# Fitting a nanobody to ribonuclease P protein component 4

A surface that mixes greasy side chains with charged ones poses a problem for a binder, which has to cover the first kind without stranding the second away from water or a partner. This site on archaeal ribonuclease P protein component 4 was such a surface. Its strands presented isoleucine, leucine and valine, with loop prolines nearby and arginines, lysines and aspartates scattered around them.

Target sequence: MAKKRITNREARRIAQARMARLLDLAAIEVREGREERSRRYVTLARSIGMRTKTPMLKDRPYCKKCMIALIPGHNCRIRLRSDRVVVHCLSCGSVRRIPYLREKRGEQNGQEKETGTDRKRQRPQANNTHR

Starting binder, a nanobody: EVQLAESGGGLVEPGGSLRLSCAASGRTSSIYFMGWGRQAPGKQRELVATIENDGGTIYVDSVKGRFTISRDNAKNTVYLQMNSLKPEDTAVYYCNALTLLSTDDFSESWGQGTQVTVSS

Modelled complex:
């Protein structure tokens, strides 16, 4: 790691560029059927990001369980169900249910929910959960 | 990053039609849903319609049969055809896109909005 002649800002830019390259390669490897290679590229990109405190790139998704690059409609399925985004990694079979993110959604829009659990009873949610 | 640009809003009489457009630019290959939300004065933003990568569509009940969402992948553009407009459809309409960050996280991008006003 060259730290003599570059600033922290320059180091982060270099890391970002390398991570982007690796994550792009990881997606190519999935399309080519080389899943192990995809996982190695994602793992390396994560390692670079951790060392340089560079966050993973927002538009190059990967599976948190098996580290494969995710390609919409190819090796993962995403659905909007009720208040959740459901992500299914078809390579390892993991299923994650992510709450529809109120905090991320509200860019100044406020995240104050309605007061209750049932505003219109669109879904039954009584004290008895047998439904 | 993904950037969204809406157009097509305006003033229309009840029963009229409008077509909204939203062009996406940037890293559009990671978008799973594009869609439209709307926010009427004094109300919270609500989802109106979404379209998935494979063409599947979902509409809120209040617009079913009147609104049609469609996508032109070559232009990275999503359209909302709004027919039989009612005064209660008056709102700022926002385009949105959901991009996946990982199996545990996603990001939303929203446009600046375009005003739709339905009144006599």
């Amino acid at each position: 790691m060259a730290k003599k002649r570059i600033t922290n800002r320059e180091a982060r830019r270099i890391a970002q560029a390398r991570m982007a390259r690796l994550l792009d390669l990881a997606a190519i490897e999935v399309r080519e059927g080389r899943e192990e290679r995809s996982r190695r590229y994602v793992t390396l990109a994560r390692s670079i990001g951790m060392r340089t405190k560079t966050p993973m790139l927002k538009d190059r998704p990967y599976c948190k369980k098996c580290m494969i690059a995710l390609i919409p409609g190819h090796n993962c399925r995403i659905r909007l169900r009720s208040d959740r985004v459901v992500v299914h990694c078809l390579s390892c079979g993991s299923v994650r249910r992510i709450p529809y993110l109120r905090e991320k959604r509200g860019e100044q829009n406020g995240q104050e929910k309605e007061t209750g659990t049932d505003r219109k009873r669109q879904r039954p949610q009584a004290n008895n959960t047998h439904r | 990053e993904v950037q969204l640009a809406e157009s097509g809003g305006g003033l229309v009489e009840p029963g009229g039609s409008l077509r909204l457009s939203c062009a996406a630019s940037g890293r559009t290959s990671s978008i799973y849903f594009m869609g439209w939300g709307r926010q009427a004065p004094g109300k919270q933003r609500e989802l109106v319609a979404t379209i998935e990568n494979d063409g599947g569509t979902i509409y809120v009940d209040s617009v079913k049969g009147r609104f049609t969402i469609s996508r032109d992948n070559a232009k990275n553009t999503v359209y909302l055809q709004m027919n039989s407009l009612k005064p209660e459809d008056t709102a700022v309409y926002y385009c949105n896109a959901l991009t996946l960050l990982s199996t545990d996280d996603f990001s939303e991008s929203w446009g600046q909005g375009t005003q739709v006003t339905v009144s006599s």

All structures and binding effects described here came from computation, and none was measured. Numbering is sequential along each chain and follows no antibody scheme. In each trial, a script made one replacement in the parent, meaning the best design up to that point. CDR1, CDR2 and CDR3 are the nanobody's three binding loops.

## CDR3 and CDR1 against the target's loops

The first trial was S102R, in CDR3, and the bottom line was far poorer predicted binding. The binder's serine had rested against target Y62 and K64. With arginine there, no reliable model of the complex emerged, so there were no new contacts to inspect. A long, positive side chain may have been hard to fit beside a lysine. The starting design remained the parent.

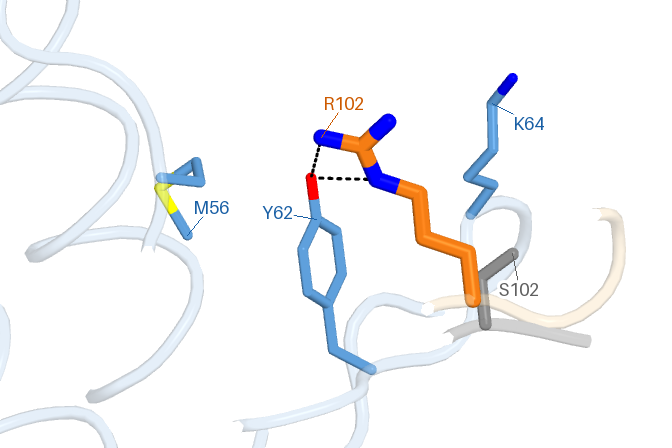
S102R near target M56, Y62 and K64, with the old side chain in gray, the new one in orange and target residues in blue. Each close-up shows one of several predicted models, with close polar atoms joined by dashes; the text counts only contacts that most of the models share.

With Y32F present in CDR1, the binder's hold on the target was predicted to tighten greatly. The tyrosine had lain against target P72 and I78, and phenylalanine kept both while also reaching V85. The two side chains differ only by a hydroxyl, so a reasonable inference was that this nonpolar patch preferred a ring with no polar group to bury.

The binder also shifted. Its S30 met target P61, its L98 met target L80, and its N53 formed a hydrogen bond to the backbone of target P72. In exchange, CDR3 gave up a backbone hydrogen bond to target Y62 and some packing against K64. Y32F was carried forward.

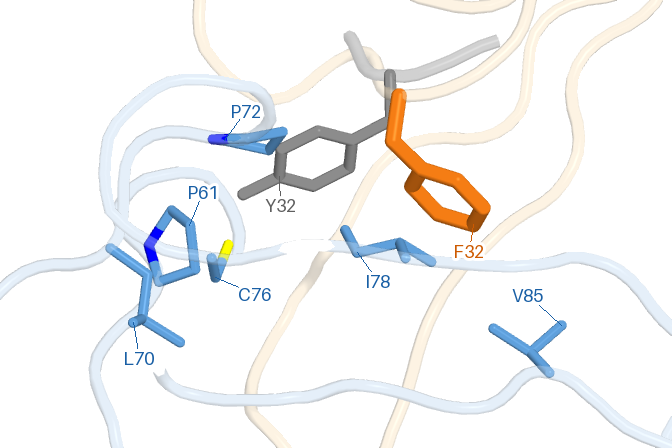
Y32F among target P61, L70, P72, C76, I78 and V85.

## The far end of CDR3

E108Y, put simply, pushed predicted binding sharply downward. In the parent, the glutamate made a hydrogen bond to target Y100 and a salt bridge with target R105. Tyrosine still hydrogen-bonded to that arginine and leaned against it, but could offer no opposite charge. The binder moved as well, separating its L98 from target L80. The lost charge pairing was a plausible cause, and the replacement was dropped.

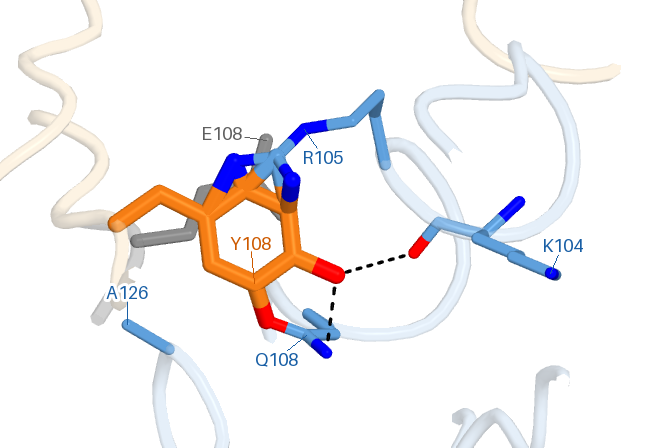
E108Y with target K104, R105, Q108 and A126, the old binder superimposed on the new pose.

Next door, S107K registered a rise in predicted affinity. Neither the serine nor the lysine made a lasting contact with the target, so although the binder's placement changed, the contacts did not explain the gain. The design carrying Y32F/S107K became the parent.

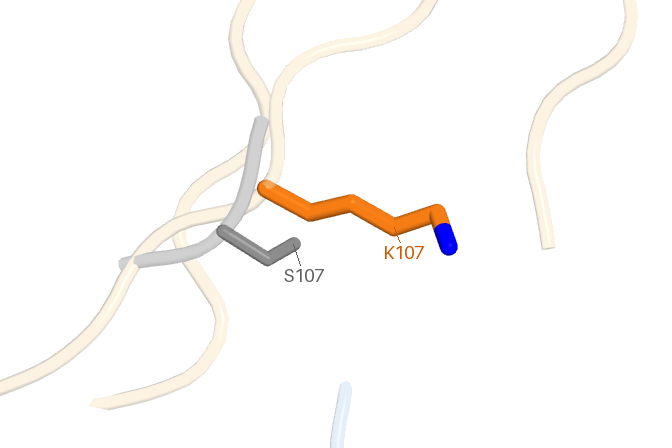
S107K, with no target residue near enough to be drawn.

E108L left modelled affinity greatly diminished against this new parent, in which the glutamate only grazed target Y100 and R105. Leucine settled against Y100, and the binder's F33, L47 and E52 picked up contacts with target I78, Y100 and R79, respectively. Over in CDR1, however, binder R27 lost its salt bridge to target D24 and its contact with R60, while binder S30 left target P61.

Both replacements at binder position 108 put a largely nonpolar side chain in place of an acid. That suggested the negative charge was useful near target R105 even without a steady salt bridge. The glutamate stayed.

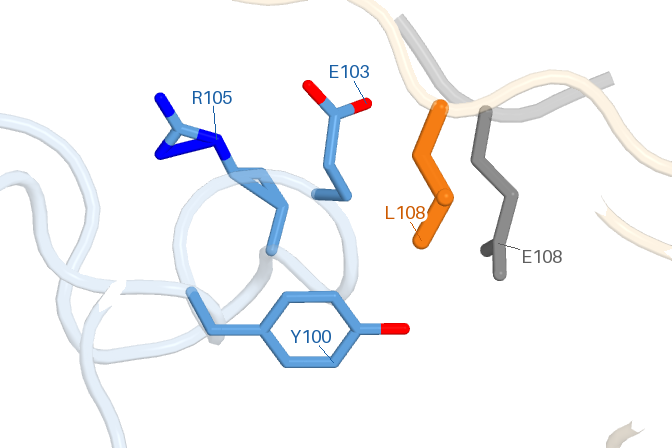
E108L beside target Y100, E103 and R105.

## The edges of CDR2 and CDR1

For I58Y, in CDR2, the upshot was essentially unaffected binding in the prediction. Isoleucine had no stable partner, whereas tyrosine reached N128 near the end of the target chain. Chain ends are often mobile, which may be why the added contact counted for little. The parent was kept.

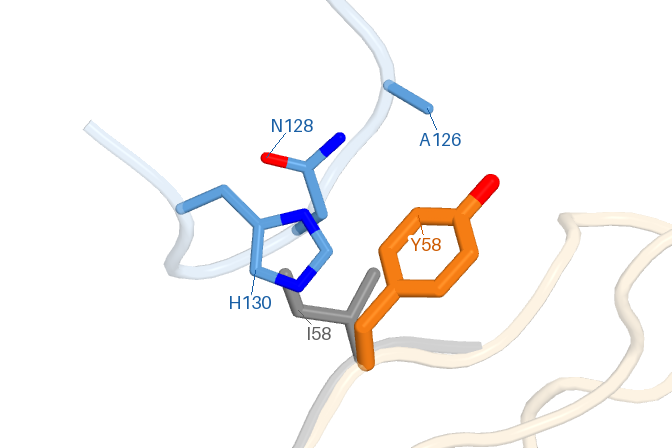
I58Y with target A126, N128 and H130, the old binder superimposed on the new pose.

Given S29R in CDR1, the binder's grip was expected to loosen. Serine had only brushed target R31, I71 and P72. Arginine formed a salt bridge with target D24 and lay along A27 and I71, while binder L47 and L100 gained contacts with target R102 and L70, respectively. These additions did not account for the decline, though the arginine may have paid for sitting near target R31 and sharing D24 with the binder's own R27. It was not retained.

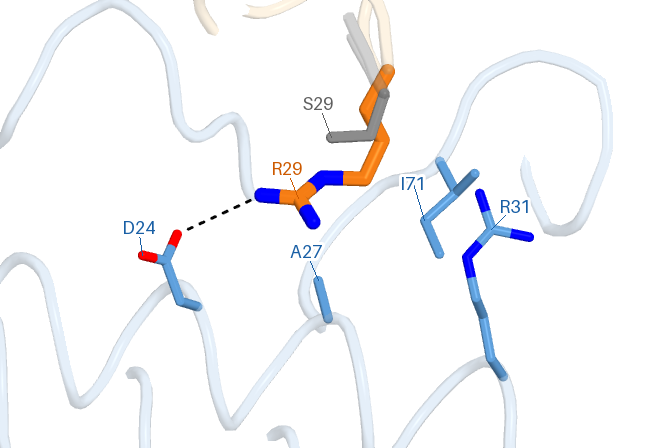
S29R beside target D24, A27, R31 and I71.

Basically, N53S in CDR2 moved predicted binding nowhere. Asparagine had hydrogen-bonded to the backbone of target P72 and touched G73. Serine reversed the arrangement, bonding to the backbone of G73 and touching P72, while binder L100 lost its own contact with that proline. One small polar residue apparently stood in for another, and the parent was unchanged.

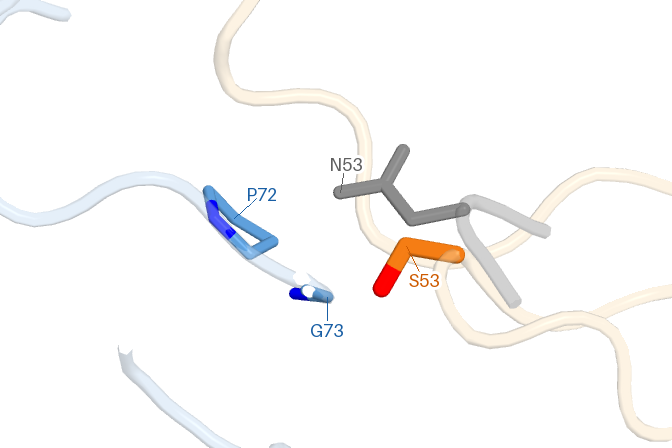
N53S next to target P72 and G73.

## CDR3 and CDR2 around the target's strands

Predicted affinity came back about level for T103A. The threonine had pressed against target R96, while alanine only skimmed that residue and others, including Y62, K64 and V87. Binder S30 and L101 also slipped away from target P61 and K58, respectively. Threonine therefore seemed dispensable in this parent, but alanine offered no advantage and was not adopted.

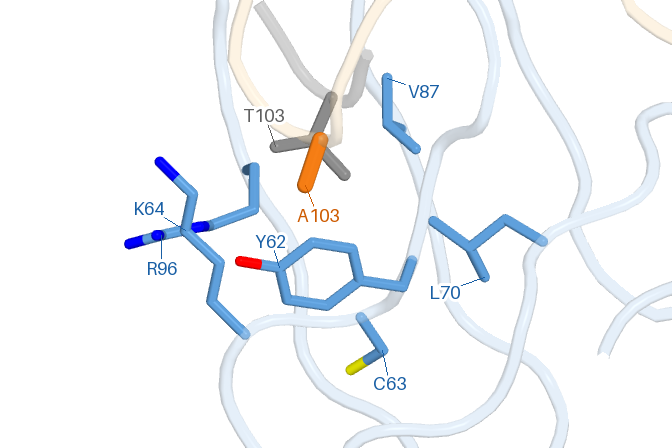
T103A among target Y62, C63, K64, L70, V87 and R96.

With L98V, computed affinity stood below the parent's. The binder's leucine had reached target L80, but valine, one carbon shorter, kept no consistent contact. Since both are hydrophobic, the likely difference was reach: a greasy side chain helps only if it gets close enough to exclude water. Leucine was kept.

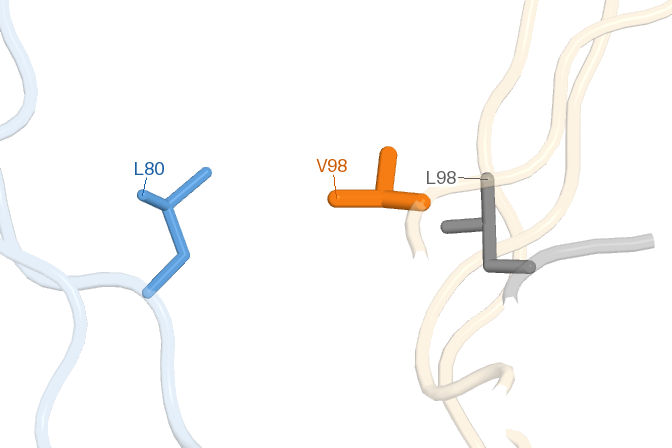
L98V opposite target L80.

The bottom line on G56E, in CDR2, was no real change in predicted binding. Neither glycine nor glutamate engaged the target in a sustained way, consistent with a position outside the interface where a charge could stay in water. The parent carried on as it was.

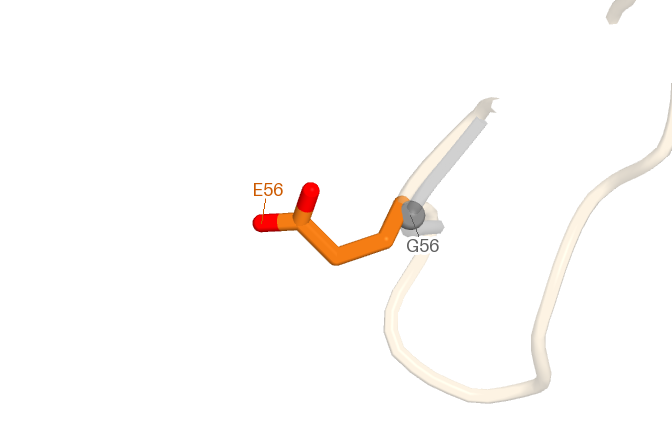
G56E with the old binder superimposed on the new pose and no target residue close enough to show.

Once L100E was in place in CDR3, the modelled hold on the target loosened drastically. The leucine had nestled among target P61, P72, I78 and V87, an entirely nonpolar group. The glutamate variant gave no trustworthy pose, so its contacts were unknown. Most likely, stripping water from a carboxylate with no positive partner nearby cost too much. The replacement was discarded.

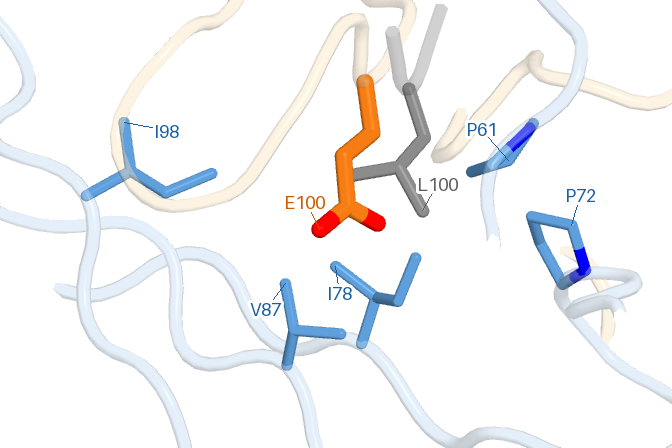
L100E with target P61, P72, I78, V87 and I98, the variant superimposed on the parent's pose.

In short, D54K in CDR2 drove predicted binding down. Aspartate had formed a salt bridge with target R79, whereas lysine made only glancing contact with target G73. As the binder shifted, its N53 lost its packing against G73 and its D104 lost a salt bridge with target K64. Binder L98, L100 and T103 found new contacts, evidently without making up the difference. Reversing a charge that faced an arginine was the simplest explanation, and the aspartate remained.

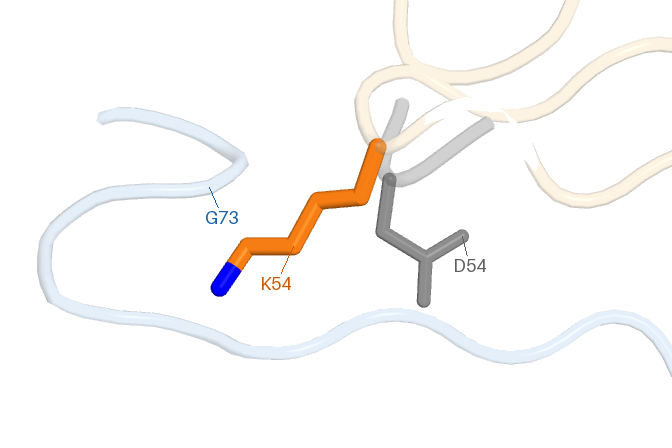
D54K near target G73, the old binder superimposed on the new pose.

## The serines of CDR1

S30K left predicted affinity far below that of the parent. Serine had sat against target P61, and lysine kept that contact while adding a hydrogen bond to the backbone of target D59. Binder L98 and E108 also gained contacts with target Y100.

Its neighbours in CDR1 fared differently. Binder R27 lost both its salt bridge with target D24 and its packing against R60, and binder F32 came off target P72. A long, positive side chain close to target R60 may have pushed the loop out of position. The parent kept its serine.

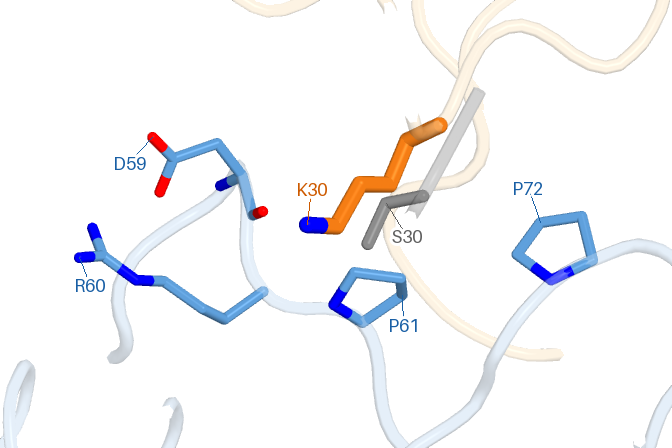
S30K beside target D59, R60, P61 and P72.

S29A retained about the same modelled affinity as the parent. Like serine, alanine made only faint contact with target R31, I71 and P72. Taken with S29R, this suggested that the hydroxyl mattered little and that the position suited a small, neutral residue. The replacement was not carried forward.

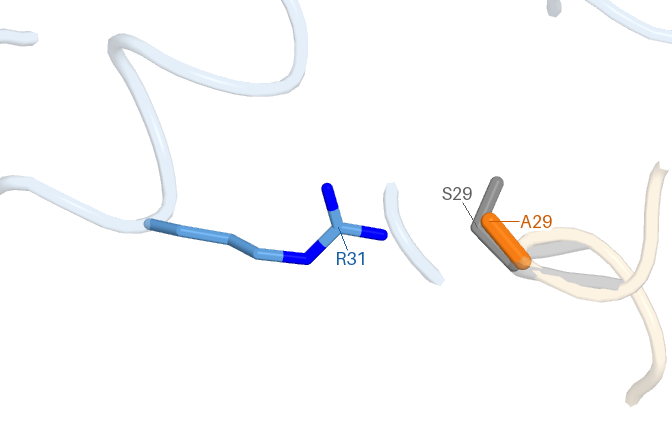
S29A near target R31, the old binder superimposed on the new pose.

## The whole interface

The best design overall was Y32F/S107K. It was predicted to bind far better than the starting nanobody, although confidence in its modelled interface was only moderate.

Final sequence: EVQLAESGGGLVEPGGSLRLSCAASGRTSSIFFMGWGRQAPGKQRELVATIENDGGTIYVDSVKGRFTISRDNAKNTVYLQMNSLKPEDTAVYYCNALTLLSTDDFKESWGQGTQVTVSS

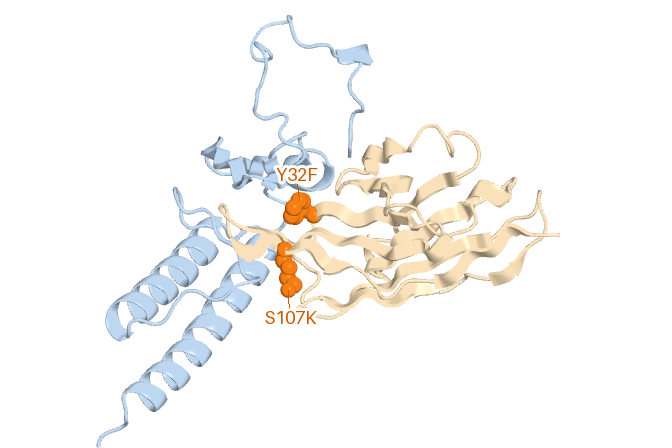
The final complex, with the target in pale blue, the binder in pale orange and the side chains of Y32F/S107K as orange spheres.

The predictions favored a nonpolar centre with side chains long enough to reach the target. That meant phenylalanine over tyrosine at binder position 32, against target P72, I78 and V85, together with leucine at binder position 100 for the patch around target P61 and V87, and leucine at binder position 98 for target L80. Binder F33 and F106 extended this surface, though neither was varied.

Around that centre, the predictions favored acids near the target's arginines, with binder D54 facing R79 and binder E108 near R105. Binder R27 and D104 supplied further salt bridges that were never tested directly, and lysine was preferred at binder position 107 for no reason visible in the contacts. Binder positions 53, 56, 58 and 103 each tolerated the one alternative tried.

The changes to avoid, by these predictions, were a charge in the nonpolar patch, a shorter side chain at binder position 98, the loss of the acid at 54 or 108, and long, positive residues in place of the small ones at 29, 30 and 102. Extra contacts alone were a poor guide, since several replacements gained them and were still predicted to bind more weakly.